# Reading a minibinder's interface with GSK3-beta interaction protein

The target is GSK3-beta interaction protein from Xenopus tropicalis, or possibly one domain of it.

Target sequence: MEVDYNPMDLPVNTVYEDESEFRDLEGTDVKDMCLEAEAIVNDVLFAVGNMFVSKTLPCAVDVAYINVEIKEGTRYCLELTDAGLRVAGYAFDHLAEGLCSQYHETVYSLLDSLSPAYREAFGNALLQRLEALKRDGQS

Its site is mostly helical. A nonpolar strip runs through F122, G123, L126, L127, L130 and L133, with F46 and Y108 nearby. Charges border it: D43, D112 and E120 are negative, and R119, R129 and K134 are positive.

Starting binder: SSELREVIRFIRRFIDFIARIPDLDLIREILEALKDVAEMYPDNEELRRVYRRFRRAFRRAQQ

This is the structural model for those sequences.
Amino acid sequence: MEVDYNPMDLPVNTVYEDESEFRDLEGTDVKDMCLEAEAIVNDVLFAVGNMFVSKTLPCAVDVAYINVEIKEGTRYCLELTDAGLRVAGYAFDHLAEGLCSQYHETVYSLLDSLSPAYREAFGNALLQRLEALKRDGQS
Amino acid sequence: SSELREVIRFIRRFIDFIARIPDLDLIREILEALKDVAEMYPDNEELRRVYRRFRRAFRRAQQ
């Protein structure tokens, strides 16, 4: 290590590692919030009245927005980031100014907090699918 | 089949919030239907595993 004189801020044992640079890029291609938002919608669409990724608000690697109408009829705009999901507004494609809302780690936790009917809708849909499997297997 | 695989995925998601569902009769109905399906596909080890996991979560929810 000749360069004792030069690289004073050298990450200690990372001279041969590109992991420091890979870590600087962490959360780009691997965590695409726009793609994650589509997967989230597909996962719970059956348990809400309507749900879709916003086409007018940002949809990017670091943030996406999801419009949802719960079965109770109330509409929300949700924000998805690395911090999780939160309510960002009370209408489709609209961000409420100054809204402070709790982040949830999963869409299930958030919908459970907003929609008393969500848990039962999920359970009833699961039961109907199990009963359908029983019929197909018995015929 | 792909239908069975999707149902197994839904069961895993449902297990995550069984403890927060007050309607224990609904959960019991699901468990009984799941048991019947698991008996129809006795060679499916994954299905048997999720059935046992669901049953344990239901028993904990009753405490």

This 63-residue minibinder meets the site with two helices and the loop between them. Below, D43, F46 and all residues numbered above 100 belong to the target, and the rest to the binder. Each step mutates the current lead and is compared with it. All structures and outcomes are computed predictions about the interface, not measurements.

## The helical face and its borders

Step 1. What happens with V7F/F14A/V37L, spread over both helices?

Prediction: The design is about as likely to bind, by the model, so the start remains the current lead. F7 adds contact with target L126, but A14 gives up F122, G123 and L126 for Y108, and L37 loses L130. Added and removed packing may cancel.

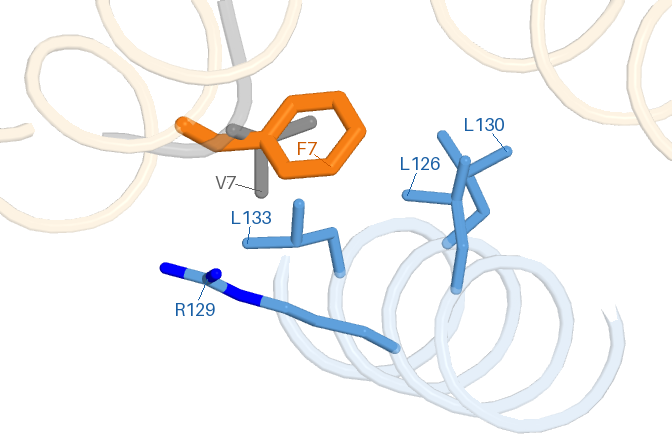
V7F near target L126, R129, L130 and L133, with the old binder laid onto the new pose, the old side chain gray, the new one orange and target residues blue. Each close-up shows one of several predicted models, with close polar atoms joined by dashes; the text goes by what most predictions agree on, which may be fewer bonds.

Step 2. How about V7L/M40Q, one mutation in each helix?

Prediction: This is probably a loss, and the start stays. L7 keeps only target L130 of valine's partners, dropping R129 and L133. Q40 hydrogen bonds to the backbone of K134, which may not repay the thinner packing.

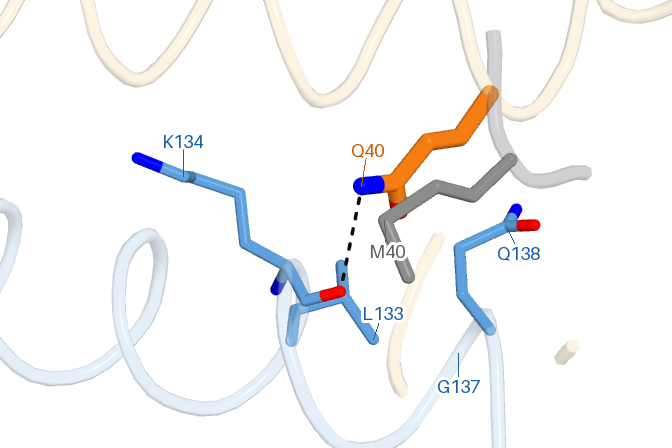
M40Q beside target L133, K134, G137 and Q138.

Step 3. What does R20D/L26S do to the loop and second helix?

Prediction: Little change is expected, and neither is kept. D20 forms a salt bridge with target R119 but sits near the negative D112, while the small S26 loses contact with G123. The new attraction seems to come at a price.

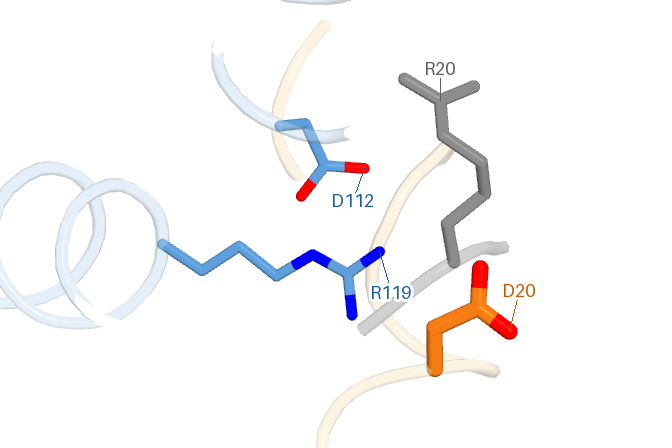
R20D with target D112 and R119.

Step 4. Does E3M/V37I, adding nonpolar bulk to both helices, make a difference?

Prediction: It makes no clear difference in the model, and the start remains. M3 settles against target L133, which glutamate only grazed. I37 meets the same residues as valine, so its extra carbon finds no new partner.

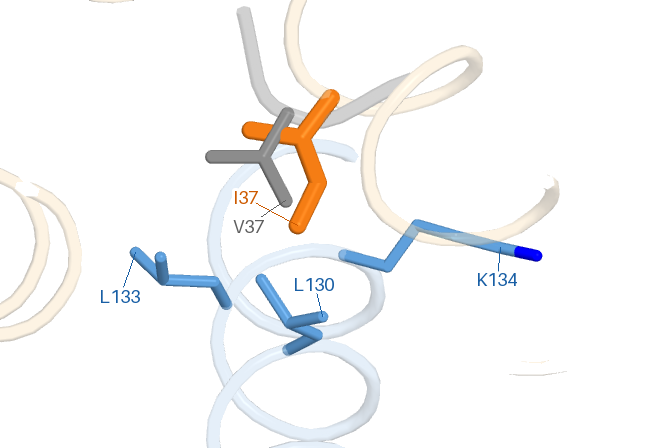
V37I against target L130, L133 and K134.

Step 5. What follows from F10M/I11A, neighbours in the first helix?

Prediction: This is a predicted gain, and it becomes the current lead. F10 lay against target F46 and R129, whereas M10 reaches F122, A125, L126 and R129. A11 largely withdraws from L126. Flexible methionine may follow the strip better than a rigid ring, perhaps using room left by alanine, but the two effects cannot be separated.

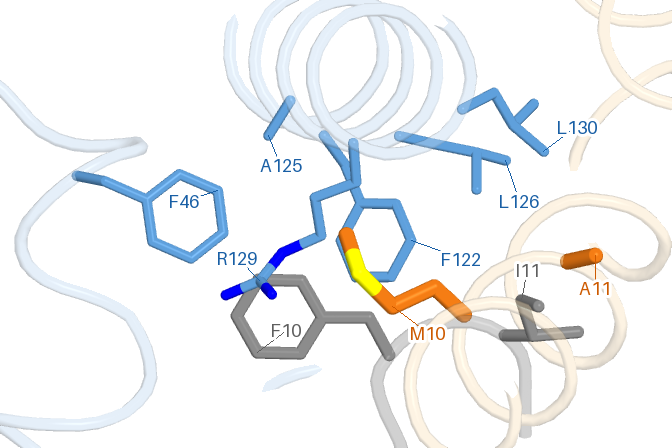
F10M/I11A among target F46, F122, A125, L126, R129 and L130.

Step 6. Where does D23K/M40W, in the loop and second helix, take the design?

Prediction: It is expected neither to help nor to hurt, and is set aside. K23 replaces a like-charge encounter with target E120 by a salt bridge, and W40 trades K134 for Q138 and a hydrogen bond to the G137 backbone. Salt bridges compete with water, which may limit their value.

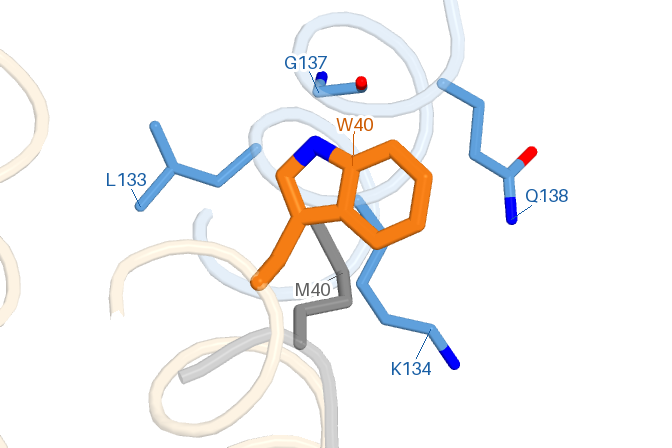
M40W near target L133, K134, G137 and Q138.

Step 7. What of R13E/I30T, a charge reversal in the first helix and a smaller, polar residue in the second?

Prediction: The design is more likely to bind, by the model, and both mutations join the current lead. E13 still rests on target Y108 and F122, while binder R9 takes over the hydrogen bond to Y108. T30 keeps L126 but loses G123 and L127. These contacts do not readily explain the gain.

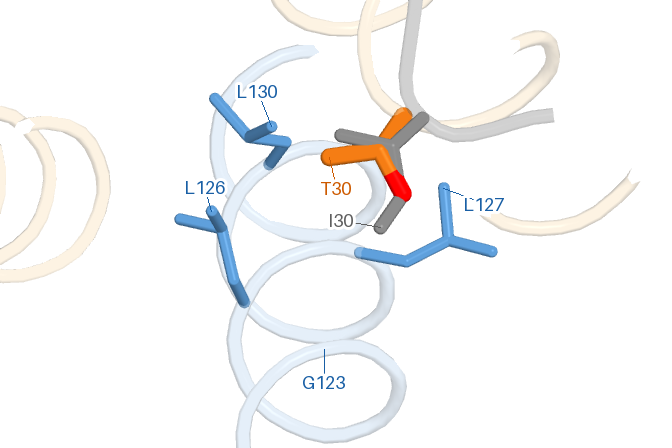
I30T facing target G123, L126, L127 and L130.

## The polar rim and the nonpolar strip

Step 8. How does the first helix take E3A/R9H?

Prediction: The modelled result is level, so the current lead stands. Salt bridges from E3 to target R129 and from R9 to target D43 disappear. However, H9 still hydrogen bonds to Y108, and binder E6 pairs with R129, which may compensate.

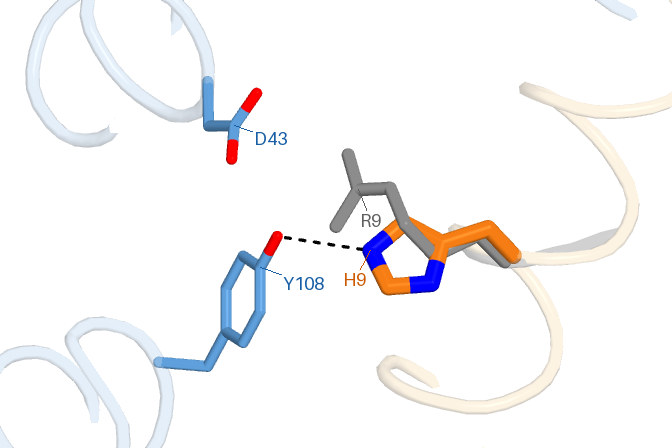
R9H beside target D43 and Y108.

Step 9. And E13Q/I21V, in the first helix and loop?

Prediction: No real change is predicted, and neither is adopted. Q13 lies on target Y108 and F122 just as glutamate did, suggesting that the negative charge is dispensable. The shorter V21 only brushes R119.

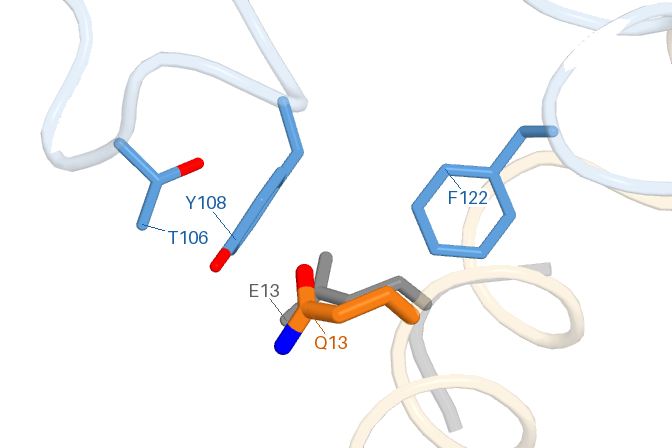
E13Q with target T106, Y108 and F122.

Step 10. What if R9I/T30L makes both helices more hydrophobic?

Prediction: The pair is expected to hurt and is dropped. L30 adds contact with target L127, but I9 can make neither the salt bridge to D43 nor the hydrogen bond to Y108. That loss at the rim may outweigh the added packing.

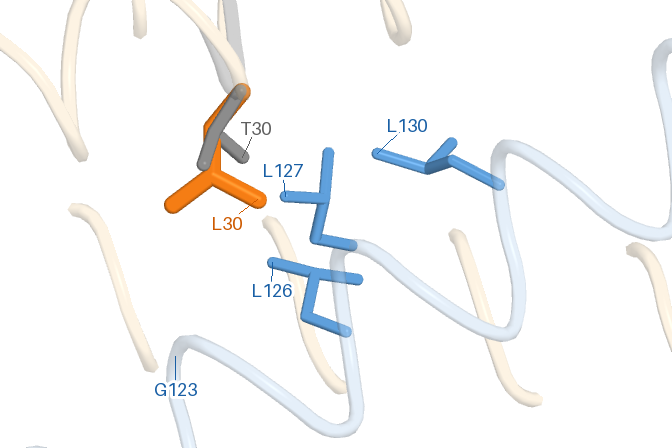
T30L near target G123, L126, L127 and L130, with the old binder laid onto the new pose.

Step 11. How does R20H/A33Y fare, placing rings in the loop and second helix?

Prediction: By the model it is less likely to bind, so the current lead holds. Y33 spreads beyond target L130 to L127, E131 and K134. H20, though, loses the salt bridge with D112 and scarcely reaches R119. The loop's weaker hold may matter more than tyrosine's wider reach.

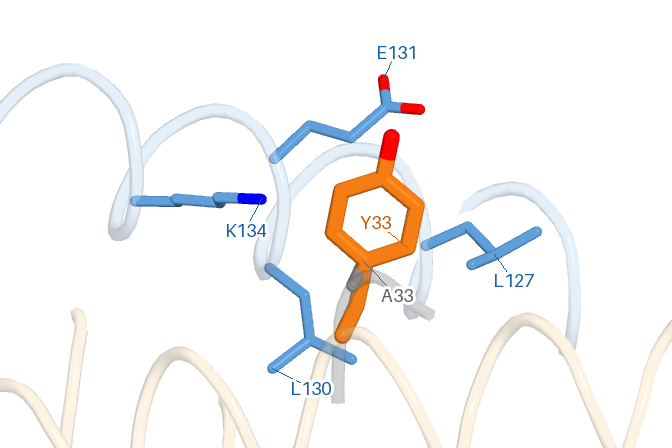
A33Y against target L127, L130, E131 and K134.

Step 12. What would you expect from E3A/R9F in the first helix?

Prediction: A loss is probable, and the pair is not kept. As in step 8, both original salt bridges go and binder E6 picks up target R129. F9 touches Y108 but, unlike histidine, cannot hydrogen bond to it, a tentative explanation for the difference.

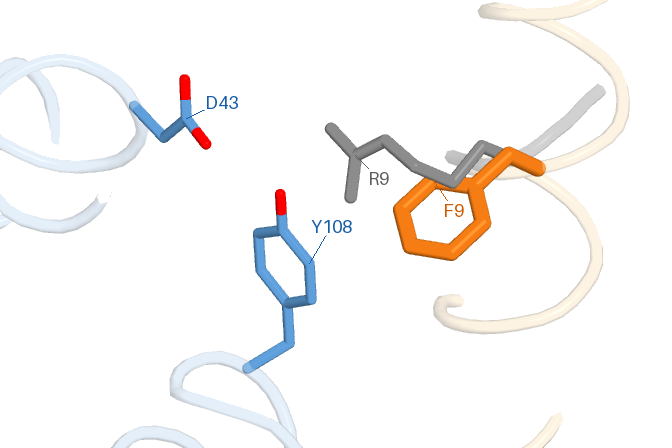
R9F beside target D43 and Y108.

Step 13. Suppose M10I/M40E replaces a methionine in each helix?

Prediction: The predicted loss is large, and both methionines stay. I10 holds target L126 and R129 but misses F122 and A125, while E40 nearly lets go of K134 and G137. Branched isoleucine and charged glutamate seem poor substitutes for long, nonpolar chains here, though either could dominate the loss.

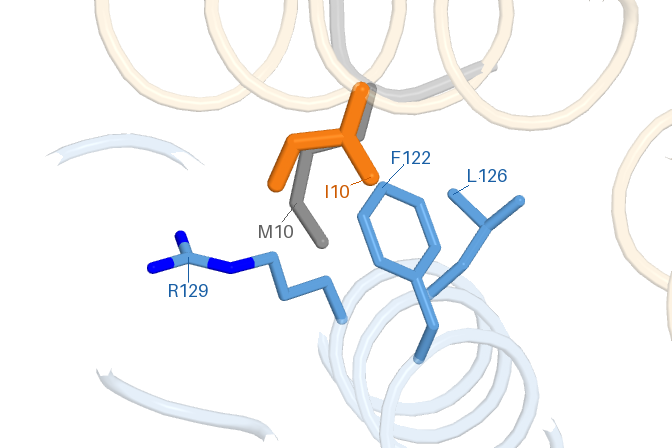
M10I near target F122, L126 and R129, with the old binder laid onto the new pose.

Step 14. What comes of pairing R9F/E13Q, one helical turn apart?

Prediction: The design is about equally likely to bind, by the model, and the current lead is unchanged. F9 exchanges its polar bonds for packing on target Y108, and Q13 keeps Y108 and F122. Binder Y41 gains hydrogen bonds to the backbone of Q138 and S139. Losing the hydrogen bond at position 9 is evidently not always costly.

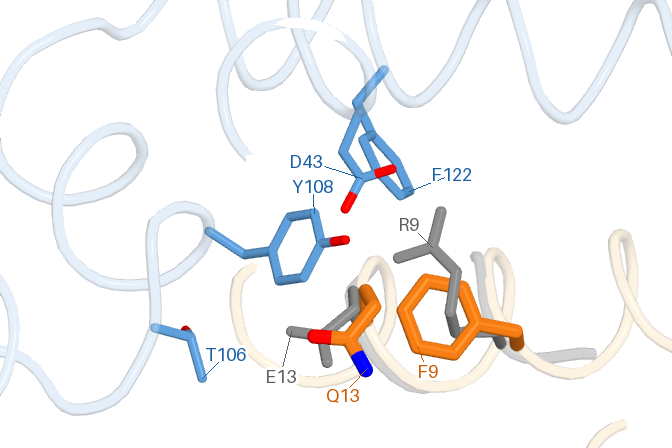
R9F/E13Q with target D43, T106, Y108 and F122.

Step 15. How does F14W/I21V play out in the first helix and loop?

Prediction: It brings a predicted loss and is discarded. W14 hydrogen bonds to the backbone of target R119 but leaves L126, while V21 still contacts R119. Since I21V was tolerated in step 9, the bulkier ring is the likelier cause.

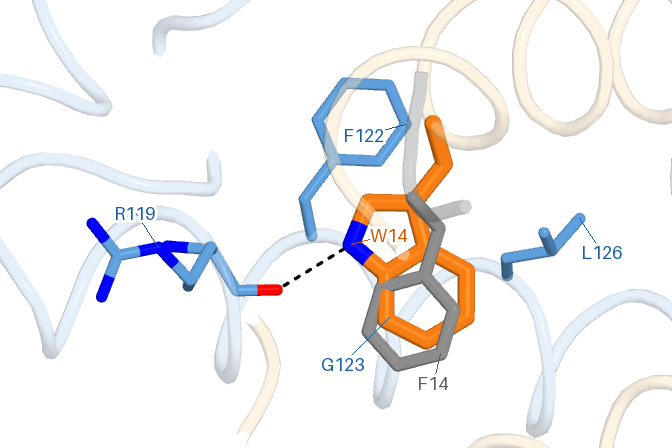
F14W among target R119, F122, G123 and L126.

## The ends of the first helix and the loop region

Step 16. What about E3Y/V7Q, near the binder's N terminus?

Prediction: Neither gain nor loss is expected, so nothing is carried forward. Y3 swaps a salt bridge with target R129 for packing against it, and Q7 keeps R129 and L133 while losing L130. This end appears tolerant of varied chemistry.

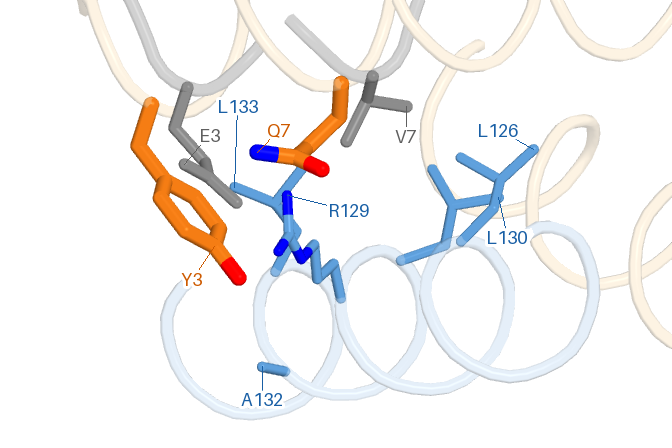
E3Y/V7Q near target L126, R129, L130, A132 and L133.

Step 17. What is the effect of E3A/F17M/D23N, across the first helix and loop?

Prediction: Together they are expected to help, and this becomes the current lead. M17 retains target Y118, R119 and F122 without the ring's contact with charged D112. N23 hydrogen bonds to E120, where aspartate had no steady partner, and A3 gives up the R129 salt bridge. A better match to the acidic border is plausible, but no mutation is tested alone.

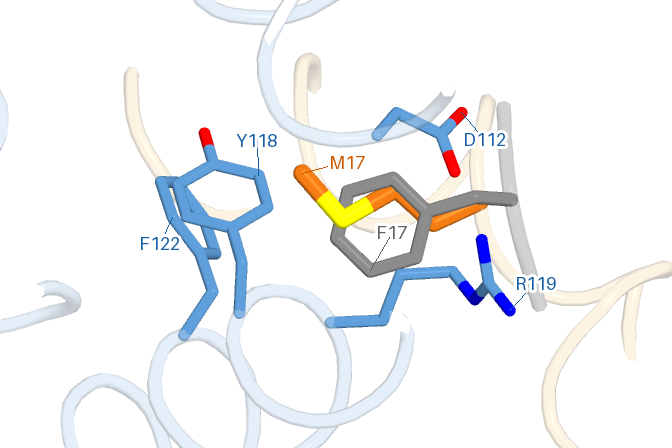
F17M with target D112, Y118, R119 and F122.

Step 18. How does the second helix respond to L26Y/E29Q?

Prediction: The design is less likely to bind, by the model, and the pair is rejected. L26 sat against target G123 and N124, whereas Y26 only skims E120 and N124. Position 29 stays marginal to L127, and binder R20 loses its backbone hydrogen bond with R119. Tyrosine may be too large for leucine's place.

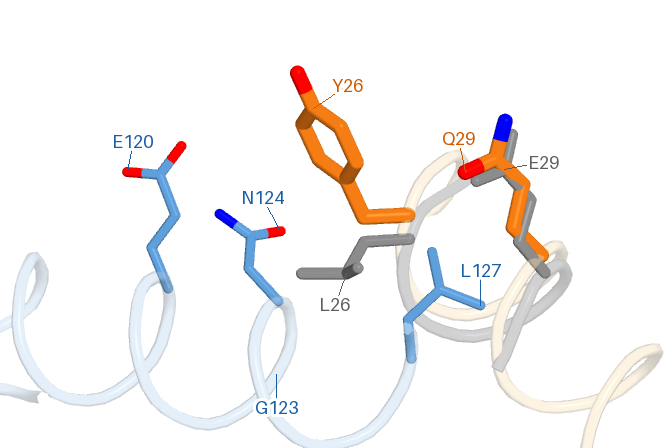
L26Y/E29Q near target E120, G123, N124 and L127.

## The whole interface

The best design comes from step 17 and carries E3A/F10M/I11A/R13E/F17M/D23N/I30T. By the model it is far more likely to bind than the start, and its interface is predicted with confidence.

Final binder: SSALREVIRMAREFIDMIARIPNLDLIRETLEALKDVAEMYPDNEELRRVYRRFRRAFRRAQQ

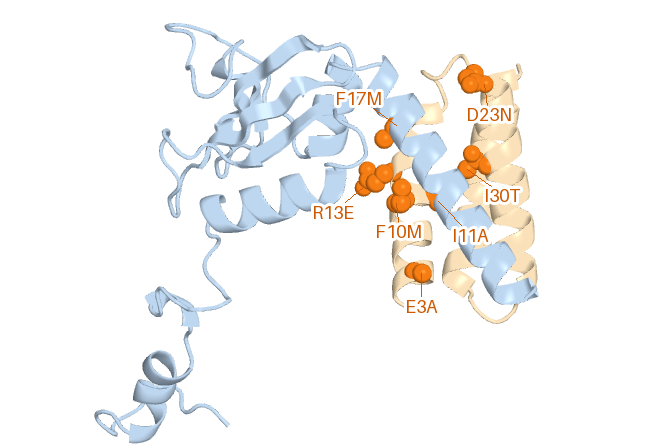
The final complex, with the target pale blue, the binder pale orange and side chains that differ from the start as orange spheres.

So what does this target want? The predictions favor nonpolar cover along its strip: flexible M10 and M17 and aromatic F14 around target F122, L26 against G123, and V7, A33, L34, V37 and M40 along the stretch from L130 to G137. Small residues suffice at binder positions 11 and 30, and either glutamate or glutamine serves at 13.

At the border, the favored design pairs binder E6 with target R129, R20 with D112, N23 with E120 and D36 with K134. Binder position 3 accepts several kinds of side chain.

The predictions argue most strongly against M10I/M40E. They also disfavor the combinations that put larger rings at 14 or 26, rings at both 20 and 33, or aliphatic residues at both 9 and 30. Because the mutations came in groups, these preferences are firmer for the combinations than for any single residue.